# Side-chain changes in an antibody Fv against a Leifsonia polyketide cyclase/dehydrase

Target, the Leifsonia polyketide cyclase/dehydrase: MATNETVLTIDIGASPERVFATLADLDGYPAWLPRTRTSAGGASSAKGTAYTDASLIGTAQGTVREYEPDRLLVFEQAAAPRRSGGSRLAITIRYELTPIDGGTRVVRRGAVSARGLIGIVRPLAAAAIASENRRTLRVLKEHLEQR

Starting Fv, with heavy (HC) and light (LC) chains each numbered sequentially: VH: QVQLQQSGAELVKPGASVKLSCKASGYTFTDYDIYWVKQRPGQGLEWIGEIMPVVGLTNFNEKFKSKATLTVDKSSSTAYMQLSSLTSEDSAVYYCTRDDYLQYWGQGTLVTVSA VL: DIQMTQSPASLSVSVGETVTITCRASENLKYSVAWYQQKQGKSPQLLVYAASNLKDGVPSRFSGSGSGTQYSLKINSLQSEDFGSYYCQHNYDLKITFGGGTKLEIK

Computed backbone of the complex, before any changes:
């Protein structure tokens, strides 16, 4: 079993309430994060909420594992990325929000491990996932700082 | 300053292939996808496809999947589109663009397919 | 595939008038809509993204609105530099689909 953990940090000029509300609104992702088809089927976001996600790099099914308003949001998902050789990946996404002067510090911790017969996270799949993670934070900042 | 500089006009014969280039500058090339758009004279815009430069993943409009091949050269920050088996229907201006909402556009490359 | 119909195909209007261009889709687009302006001989330029957000530098006389299956671009107090073609676009289904365009001509 191979596990990759990454930590990304970004400061956003918006309140922790606005940042959390945006990250937690699973059915609203397509409006601010283009080329993403995230859906909770109309379900309110809370601990245990199930969702689906589709993007250029693949598909995923996930669950909200931790939900602490304005402070902590954790997703766990099983993903089938296009460069994985058919292997499913287990992905944990942890958003930690801290108030700072003029906004919010967002720490995104990602853990990726391979499942299936080989149990290997392929380098191209890891690179594509890392690229999407950076895009997500970049676009989130741009979206929230518009107004 | 973000710029997408496209290669010059092409005059080609039916049945041939052509390779168009899009050189990016002013940003980290591998951080953004490159999109390609077709516009025939006097007509609207059609999305051809996109490429993720960091890994070479592509996504195509099904109409163009057998027509276009997308590649990148990360060392020169250049995206390429090859069009194959050219017909008069391929005569158009071709644009490369960047960003999820197509914010930055190249100047376009005119391709003319003539017997 | 999600169909997208843009109307009207053309308009002839005077400077100072208000113009509305509409796009309708076969499915709920969840605000994943952009609007572009293209002047003759030039590349398209992004005006509005995510249905209602103006790109930096776009004059406030432009506005985007809508929800669900119908979205609109409005130009208040049309200026002579607004002449050209306008396109809506969505990317909700991981594809990029443009509307058929609206040619805006100055009367």
């Amino acid at each position: 079993m191979a596990t990759n953990e990454t930590v990304l940090t970004i400061d956003i000029g918006a309140s922790p309430e606005r940042v959390f509300a945006t990250l937690a609104d699973l059915d609203g992702y397509p409006a601010w994060l283009p080329r993403t088809r995230t859906s909770a089927g109309g379900a309110s976001s809370a601990k245990g909420t199930a969702y689906t996600d589709a993007s250029l790099i693949g598909t995923a099914q996930g669950t909200v594992r931790e939900y602490e308003p304005d402070r902590l949001l954790v997703f766990e998902q099983a993903a089938a990325p296009r460069r994985s050789g058919g292997s499913r990946l287990a992905i944990t996404i942890r958003y930690e929000l801290t108030p700072i002067d003029g906004g919010t510090r967002v720490v995104r911790r990602g853990a990726v491990s391979a499942r299936g017969l080989i149990g290997i996270v392929r380098p191209l799949a890891a690179a594509a996932i890392a690229s999407e993670n950076r895009r997500t934070l970049r676009v989130l900042k741009e979206h929230l700082e518009q107004r | 300053q973000v710029q997408l500089q496209q290669s010059g006009a092409e005059l080609v014969k039916p049945g041939a292939s052509v390779k168009l280039s899009c050189k990016a500058s002013g940003y980290t090339f591998t951080d953004y996808d490159i999109y390609w758009v077709k516009q025939r004279p006097g007509q609207g815009l059609e999305w051809i496809g996109e490429i993720m430069p960091v890994v070479g993943l592509t996504n195509f409009n099904e109409k163009f999947k057998s027509k276009a091949t997308l590649t990148v050269d990360k060392s020169s920050s250049t995206a390429y589109m090859q069009l194959s088996s050219l017909t008069s229907e391929d005569s158009a201006v071709y644009y490369c663009t960047r960003d999820d909402y197509l914010q930055y556009w190249g100047q376009g490359t005119l391709v003319t397919v003539s017997a | 595939d999600i169909q997208m119909t843009q109307s009207p195909a053309s308009l002839s209007v005077s400077v100072g008038e208000t113009v509305t261009i509409t796009c309708r889709a076969s499915e709920n687009l969840k605000y994943s809509v952009a609007w572009y302006q293209q002047k003759q001989g030039k590349s398209p330029q992004l005006l509005v993204y995510a249905a209602s957000n103006l790109k930096d530098g776009v004059p406030s006389r432009f506005s985007g609105s809508g929800s669900g299956t119908q979205y609109s671009l409005k130009i208040n107090s049309l200026q002579s530099e607004d002449f050209g073609s306008y396109y809506c676009q969505h990317n909700y289904d991981l594809k990029i689909t443009f509307g058929g365009g609206t040619k805006l001509e100055i009367k």

Every structure and binding verdict here came from computation rather than experiment.

## 1. LC positions 30 and 96

LC Lys30, in CDR-L1, was changed to Arg, and LC Ile96, in CDR-L3, to Leu. The lysine had only grazed target Asp27, Pro30 and Ala31; the isoleucine had no lasting contact. The predicted verdict was stabilizing for binding, and this mutant became the parent.

LC Arg30 formed a salt bridge with target Asp27, hydrogen-bonded to the backbone of Asp27 and Thr38, and packed against Pro30 and Ser39. LC Leu96 stayed out of contact. Arginine's ability to donate several hydrogen bonds probably helped, although neither change was tested alone.

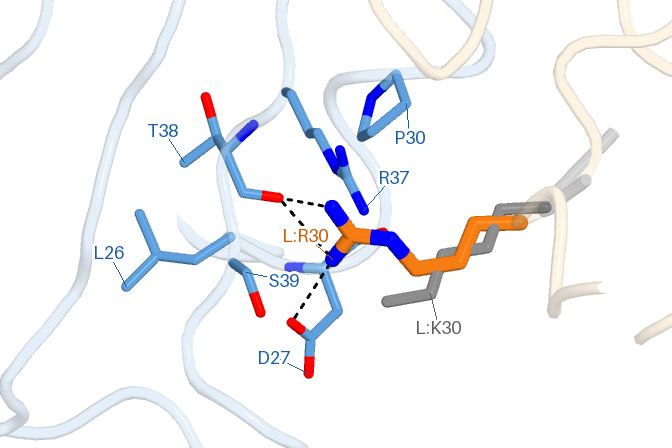
LC Lys30 (gray) to Arg (orange), with target residues including Asp27, Pro30 and Thr38 in blue. The close-ups each come from a single predicted structure, whose polar contacts are dashed; the discussion ignores those that don't recur across predictions.

## 2. HC positions 31 and 56

HC Asp31 to Tyr, in CDR-H1, accompanied HC Gly56 to Asp, in CDR-H2. The aspartate's backbone had hydrogen-bonded to target Arg138, and the glycine had brushed Arg83. Grafting the pair onto the parent greatly loosened its predicted grip.

No reliable pose emerged. Removing an acid near target arginines, or crowding the glycine's site, could have been responsible.

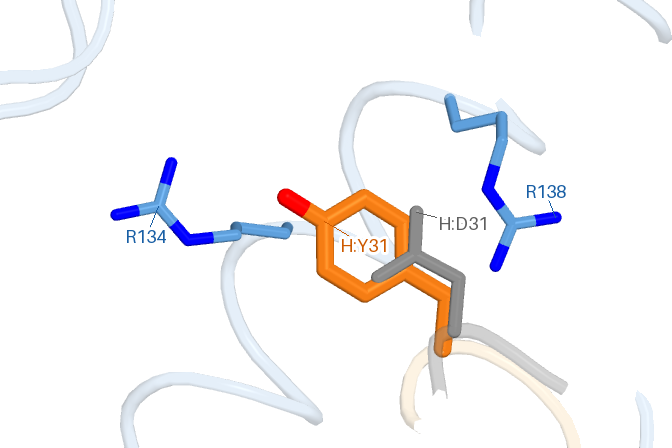
HC Asp31 to Tyr, with target Arg134 and Arg138.

## 3. LC positions 31 and 32

In CDR-L1, LC Tyr31 became Asn and LC Ser32 became Thr. The tyrosine had skimmed target Ala31, and the serine had hydrogen-bonded to the Pro30 backbone. Predicted binding stayed about level, and the parent was retained.

LC Asn31 remained marginal, while LC Thr32 traded the hydrogen bond for packing on target Pro30. Elsewhere, one salt bridge appeared and another vanished, so gains and losses may have balanced.

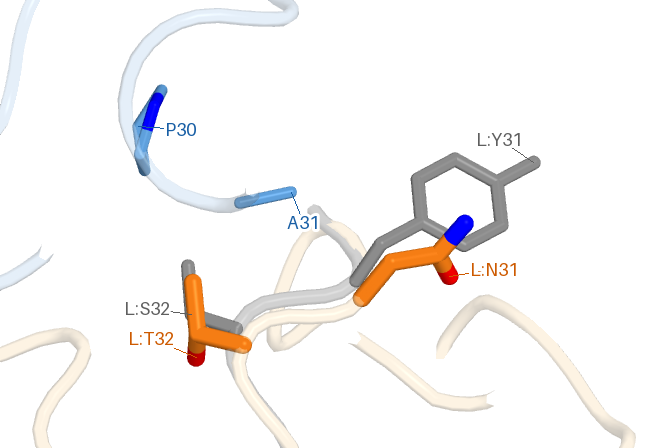
LC Tyr31 to Asn and LC Ser32 to Thr, with target Pro30 and Ala31.

## 4. HC position 35 and LC position 92

HC Tyr35 to Val removed a CDR-H1 residue that had packed against and hydrogen-bonded to target Arg35. LC Tyr92 to Thr removed a CDR-L3 ring lying against target Pro30 and Arg37. For predicted binding, the combination was severely detrimental.

The complex could not be modelled confidently. The short, branched replacements probably could not span the distances the rings had covered.

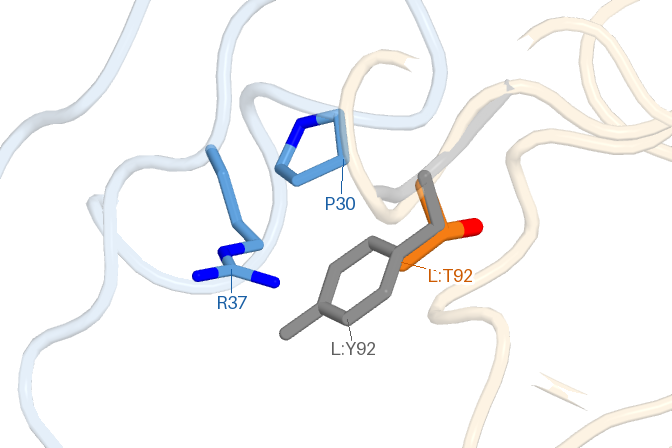
LC Tyr92 to Thr, with target Pro30 and Arg37.

## 5. HC positions 30 and 56

HC Thr30, in CDR-H1, became Lys, and HC Gly56 became Asn. They had made only glancing contact with target Ser131 and Arg83, respectively. Introduced into the parent, these changes produced a large loss in predicted binding.

HC Lys30 sat near target Arg134, suggesting charge repulsion. HC Asn56 added no contact, and the loop may have needed glycine's backbone flexibility.

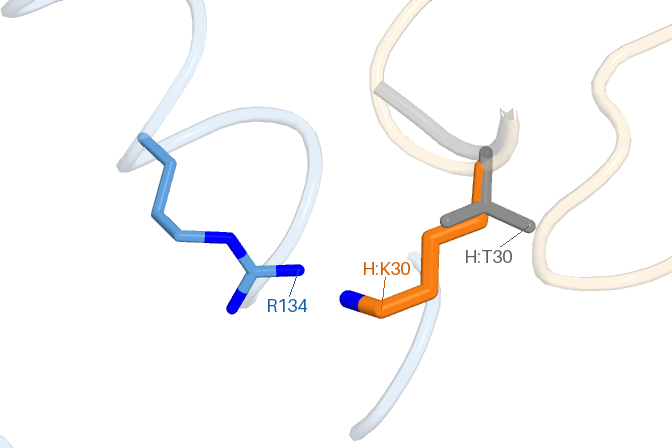
HC Thr30 to Lys, with target Arg134.

## 6. HC position 101 and LC position 31

HC Tyr101 to Trp, in CDR-H3, was paired with LC Tyr31 to Lys. The HC tyrosine had packed on target Pro34 and hydrogen-bonded to the Ala31 backbone, which residue the LC tyrosine only skimmed. The variant was predicted to stabilize binding and became the new parent.

HC Trp101 kept the packing but lost the hydrogen bond, and LC Lys31 remained peripheral. Salt bridges appeared from HC Asp31 to target Arg134 and from HC Asp99 to target Arg35, while LC Glu27 lost one to target Arg37. The broader ring may have seated the interface better, but the credit could not be divided between the changes.

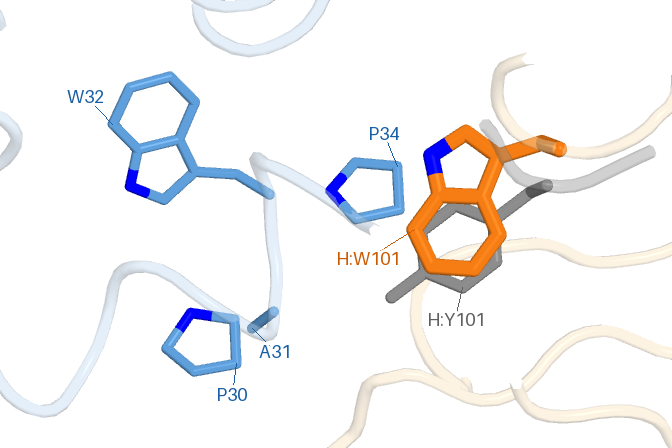
HC Tyr101 to Trp, with target Pro30, Ala31, Trp32 and Pro34.

## 7. HC position 57 and LC position 30

HC Leu57 to Arg altered a CDR-H2 residue nestled against target Leu56, Ile57, Arg82 and Arg83. LC Arg30 to Gly removed the side chain bonded to target Asp27 and Thr38. Together they sharply weakened the parent's modelled hold on the target.

HC Arg57 exchanged its packing for a hydrogen bond to the target Leu56 backbone, and HC Thr58 lost its bond to target Arg82. LC Gly30 made only slight contact. A positive charge probably suited this greasy, arginine-flanked patch poorly.

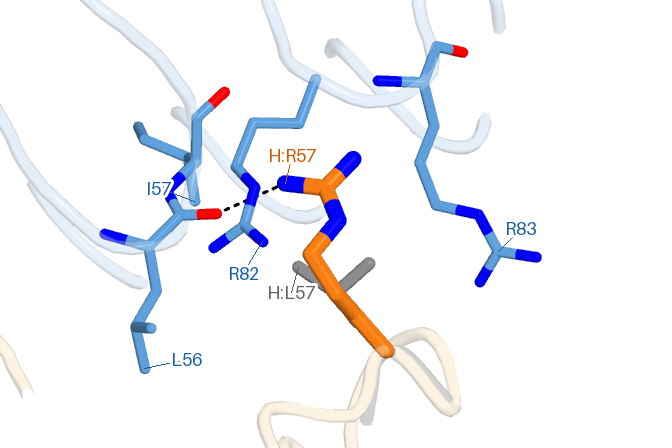
HC Leu57 to Arg, with target Leu56, Ile57, Arg82 and Arg83.

## 8. HC positions 50 and 100

HC Glu50, in CDR-H2, became Thr, and HC Asp100, in CDR-H3, became Tyr. Both acids had formed salt bridges with target Arg35, and the aspartate also with Arg135 and Arg138. Predicted binding fell steeply.

HC Tyr100 packed on target Pro34 and Arg35, but all those bridges disappeared, as did that of HC Asp99. Packing apparently could not replace charge pairing here.

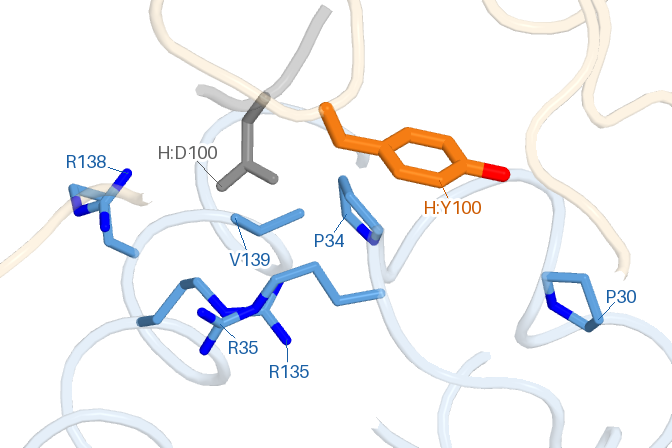
HC Asp100 to Tyr, with target Pro34, Arg35, Arg135 and Arg138.

## 9. HC positions 32 and 99

HC Tyr32 to Gln, in CDR-H1, accompanied HC Asp99 to Asn, in CDR-H3. The tyrosine had packed against and hydrogen-bonded to target Arg138, and the aspartate had paired with Arg35. The changes were detrimental to predicted binding.

HC Gln32 kept a hydrogen bond without the packing, and HC Asn99 disengaged. Since asparagine resembles aspartate in shape, the missing charge probably contributed.

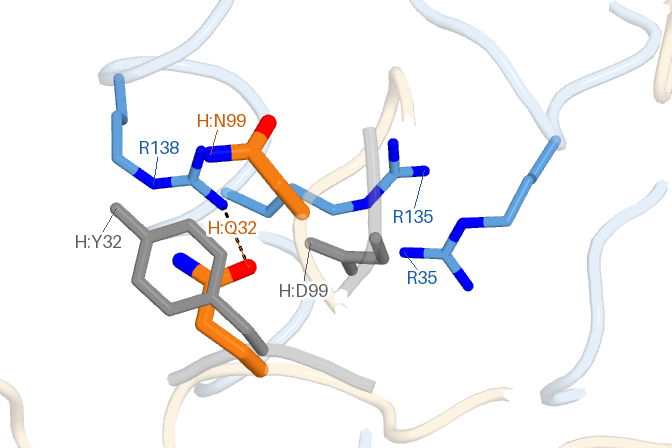
HC Tyr32 to Gln and HC Asp99 to Asn, with target Arg35, Arg135 and Arg138.

## 10. HC position 52 and LC position 30

HC Met52, which packed on target Ile57 and Ala128 from CDR-H2, became Ile. LC Arg30, the partner of target Asp27, again became Gly. The mutant showed a large loss in computed binding.

Its pose was uncertain. Besides the missing arginine, branched isoleucine may have fitted poorly where flexible methionine had reached.

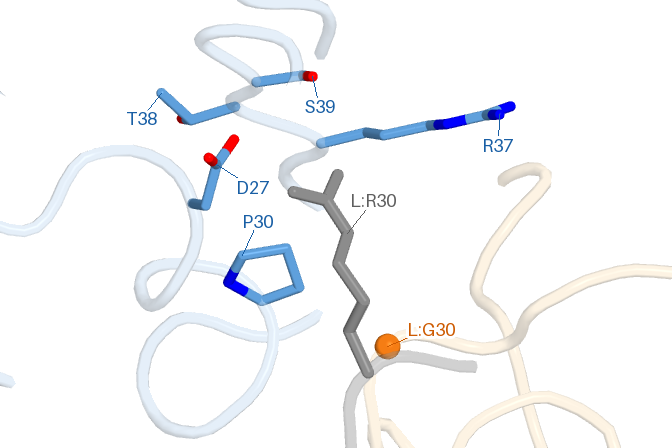
LC Arg30 to Gly, with target Asp27, Pro30 and Thr38.

## 11. HC position 55 and LC position 32

HC Val55 to Asp altered a CDR-H2 residue resting on target Leu124, Ala127 and Ala128. LC Ser32 to Val removed a hydroxyl bonded to the target Pro30 backbone. The predicted verdict was strongly destabilizing.

No dependable pose resulted. Because threonine had been tolerated at LC 32 without that bond, placing a charge against the nonpolar helix face seemed the likelier cause.

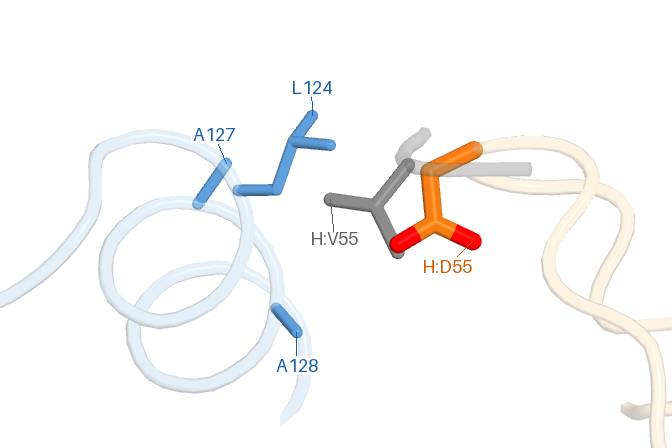
HC Val55 to Asp, with target Leu124, Ala127 and Ala128.

## 12. LC positions 54 and 94

LC Leu54, in CDR-L2, became Gln, and LC Leu94, in CDR-L3, became Trp. The first had no persistent contact, while the second had packed on target Arg35 and Ser55. Grafting both onto the parent greatly loosened its predicted grip.

The model gave no trustworthy pose. Tryptophan may have been too bulky, though an indirect effect of the glutamine remained possible.

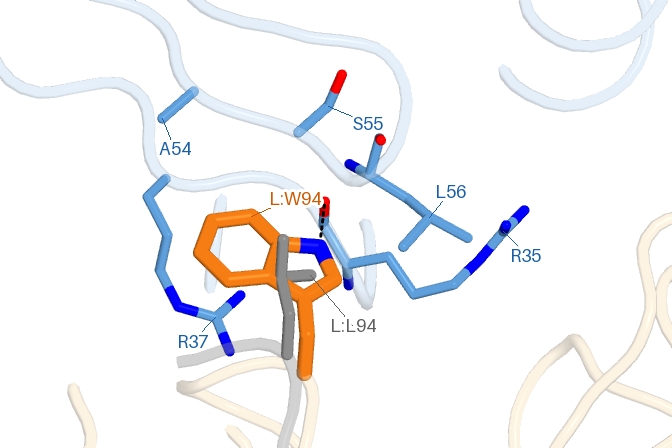
LC Leu94 to Trp, with target Arg35, Ala54, Ser55 and Leu56.

## 13. HC positions 31 and 57

HC Asp31 and HC Leu57 both became Tyr. In this parent the aspartate had bonded to target Arg134 and Arg138, and the leucine had lain against Leu56, Ile57, Arg82 and Arg83. Expected binding dropped sharply.

As in the earlier HC Tyr31 mutant, no pose could be assigned with confidence. Losing the acid and overfilling the leucine's site were both plausible causes.

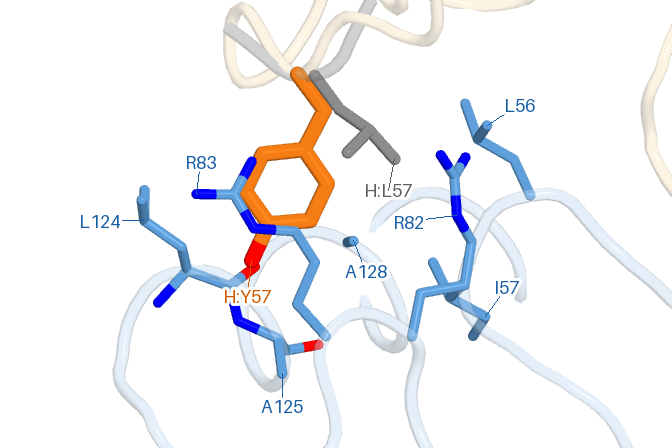
HC Leu57 to Tyr, with target Leu56, Ile57, Arg82 and Arg83.

## 14. HC positions 32 and 56

HC Tyr32, which engaged target Arg138, became Trp, and HC Gly56, beside target Arg83, became Asp. For predicted binding, the pair was highly detrimental.

HC Trp32 moved onto target Arg135 and Val139, and the HC Asp56 backbone hydrogen-bonded to target Arg83. Further polar contacts formed, but HC Met52 and HC Val55 lost packing on target Ala128 and Ala127, respectively. The contacts did not explain so large a decline, although every mutant replacing HC Gly56 had fared very poorly.

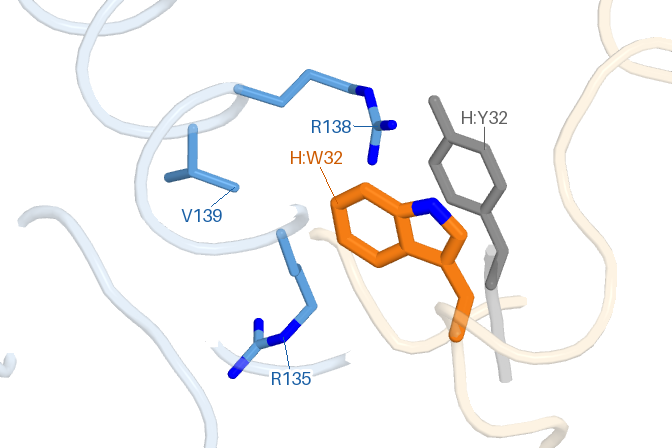
HC Tyr32 to Trp, with target Arg135, Arg138 and Val139.

## 15. HC position 32 and LC position 30

HC Tyr32 to Asn was combined with LC Arg30 to Gly, replacing the partners of target Arg138 and Asp27. Introduced into the parent, they produced a loss in predicted binding.

Both new residues made only faint contact, probably being too short. This decline was smaller than in the other LC Gly30 mutants, suggesting that HC Arg57 and HC Ile52 had carried costs of their own.

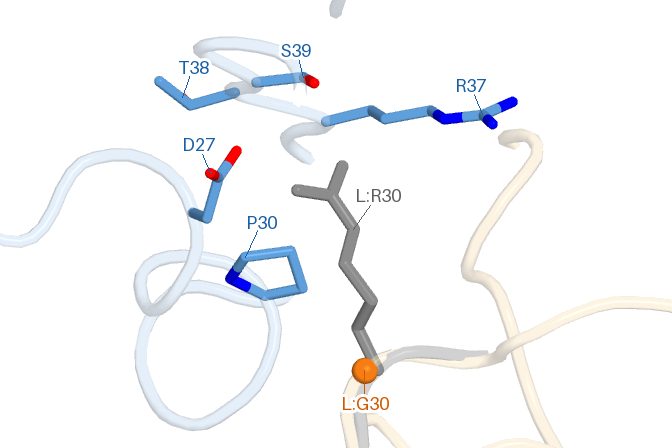
LC Arg30 to Gly, with target Asp27, Pro30 and Thr38.

## The final design and the target's preferences

Mutant 6 was the best design, carrying LC Arg30, LC Lys31, LC Leu96 and HC Trp101. Its interface was modelled confidently, and its predicted binding far exceeded that of the starting Fv.

Final sequence: VH: QVQLQQSGAELVKPGASVKLSCKASGYTFTDYDIYWVKQRPGQGLEWIGEIMPVVGLTNFNEKFKSKATLTVDKSSSTAYMQLSSLTSEDSAVYYCTRDDWLQYWGQGTLVTVSA VL: DIQMTQSPASLSVSVGETVTITCRASENLRKSVAWYQQKQGKSPQLLVYAASNLKDGVPSRFSGSGSGTQYSLKINSLQSEDFGSYYCQHNYDLKLTFGGGTKLEIK

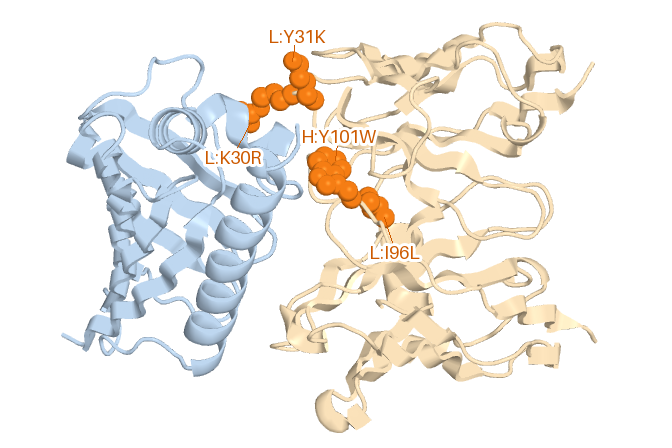
The final complex, with the target pale blue, the binder pale orange and the changed side chains as orange spheres.

Because changes came in pairs, preferences at single positions remained inferences. The predictions favored acids at HC 31, 33, 50, 99 and 100, facing target Arg35, Arg134, Arg135 and Arg138, and arginine at LC 30, facing target Asp27. They favored aliphatic packing from HC Met52, HC Val55 and HC Leu57 against target Leu56, Ile57 and the helix around Ala128, with LC Leu94 beside target Arg35. Rings suited three sites: HC Tyr32 on target Arg138, HC Trp101 on target Pro34, and LC Tyr92 on target Pro30 and Arg37.

LC 31 appeared permissive. The predictions argued against removing the acids, adding positive charge near target arginines, placing charge on the nonpolar patch, enlarging the packed leucines, or replacing HC Gly56.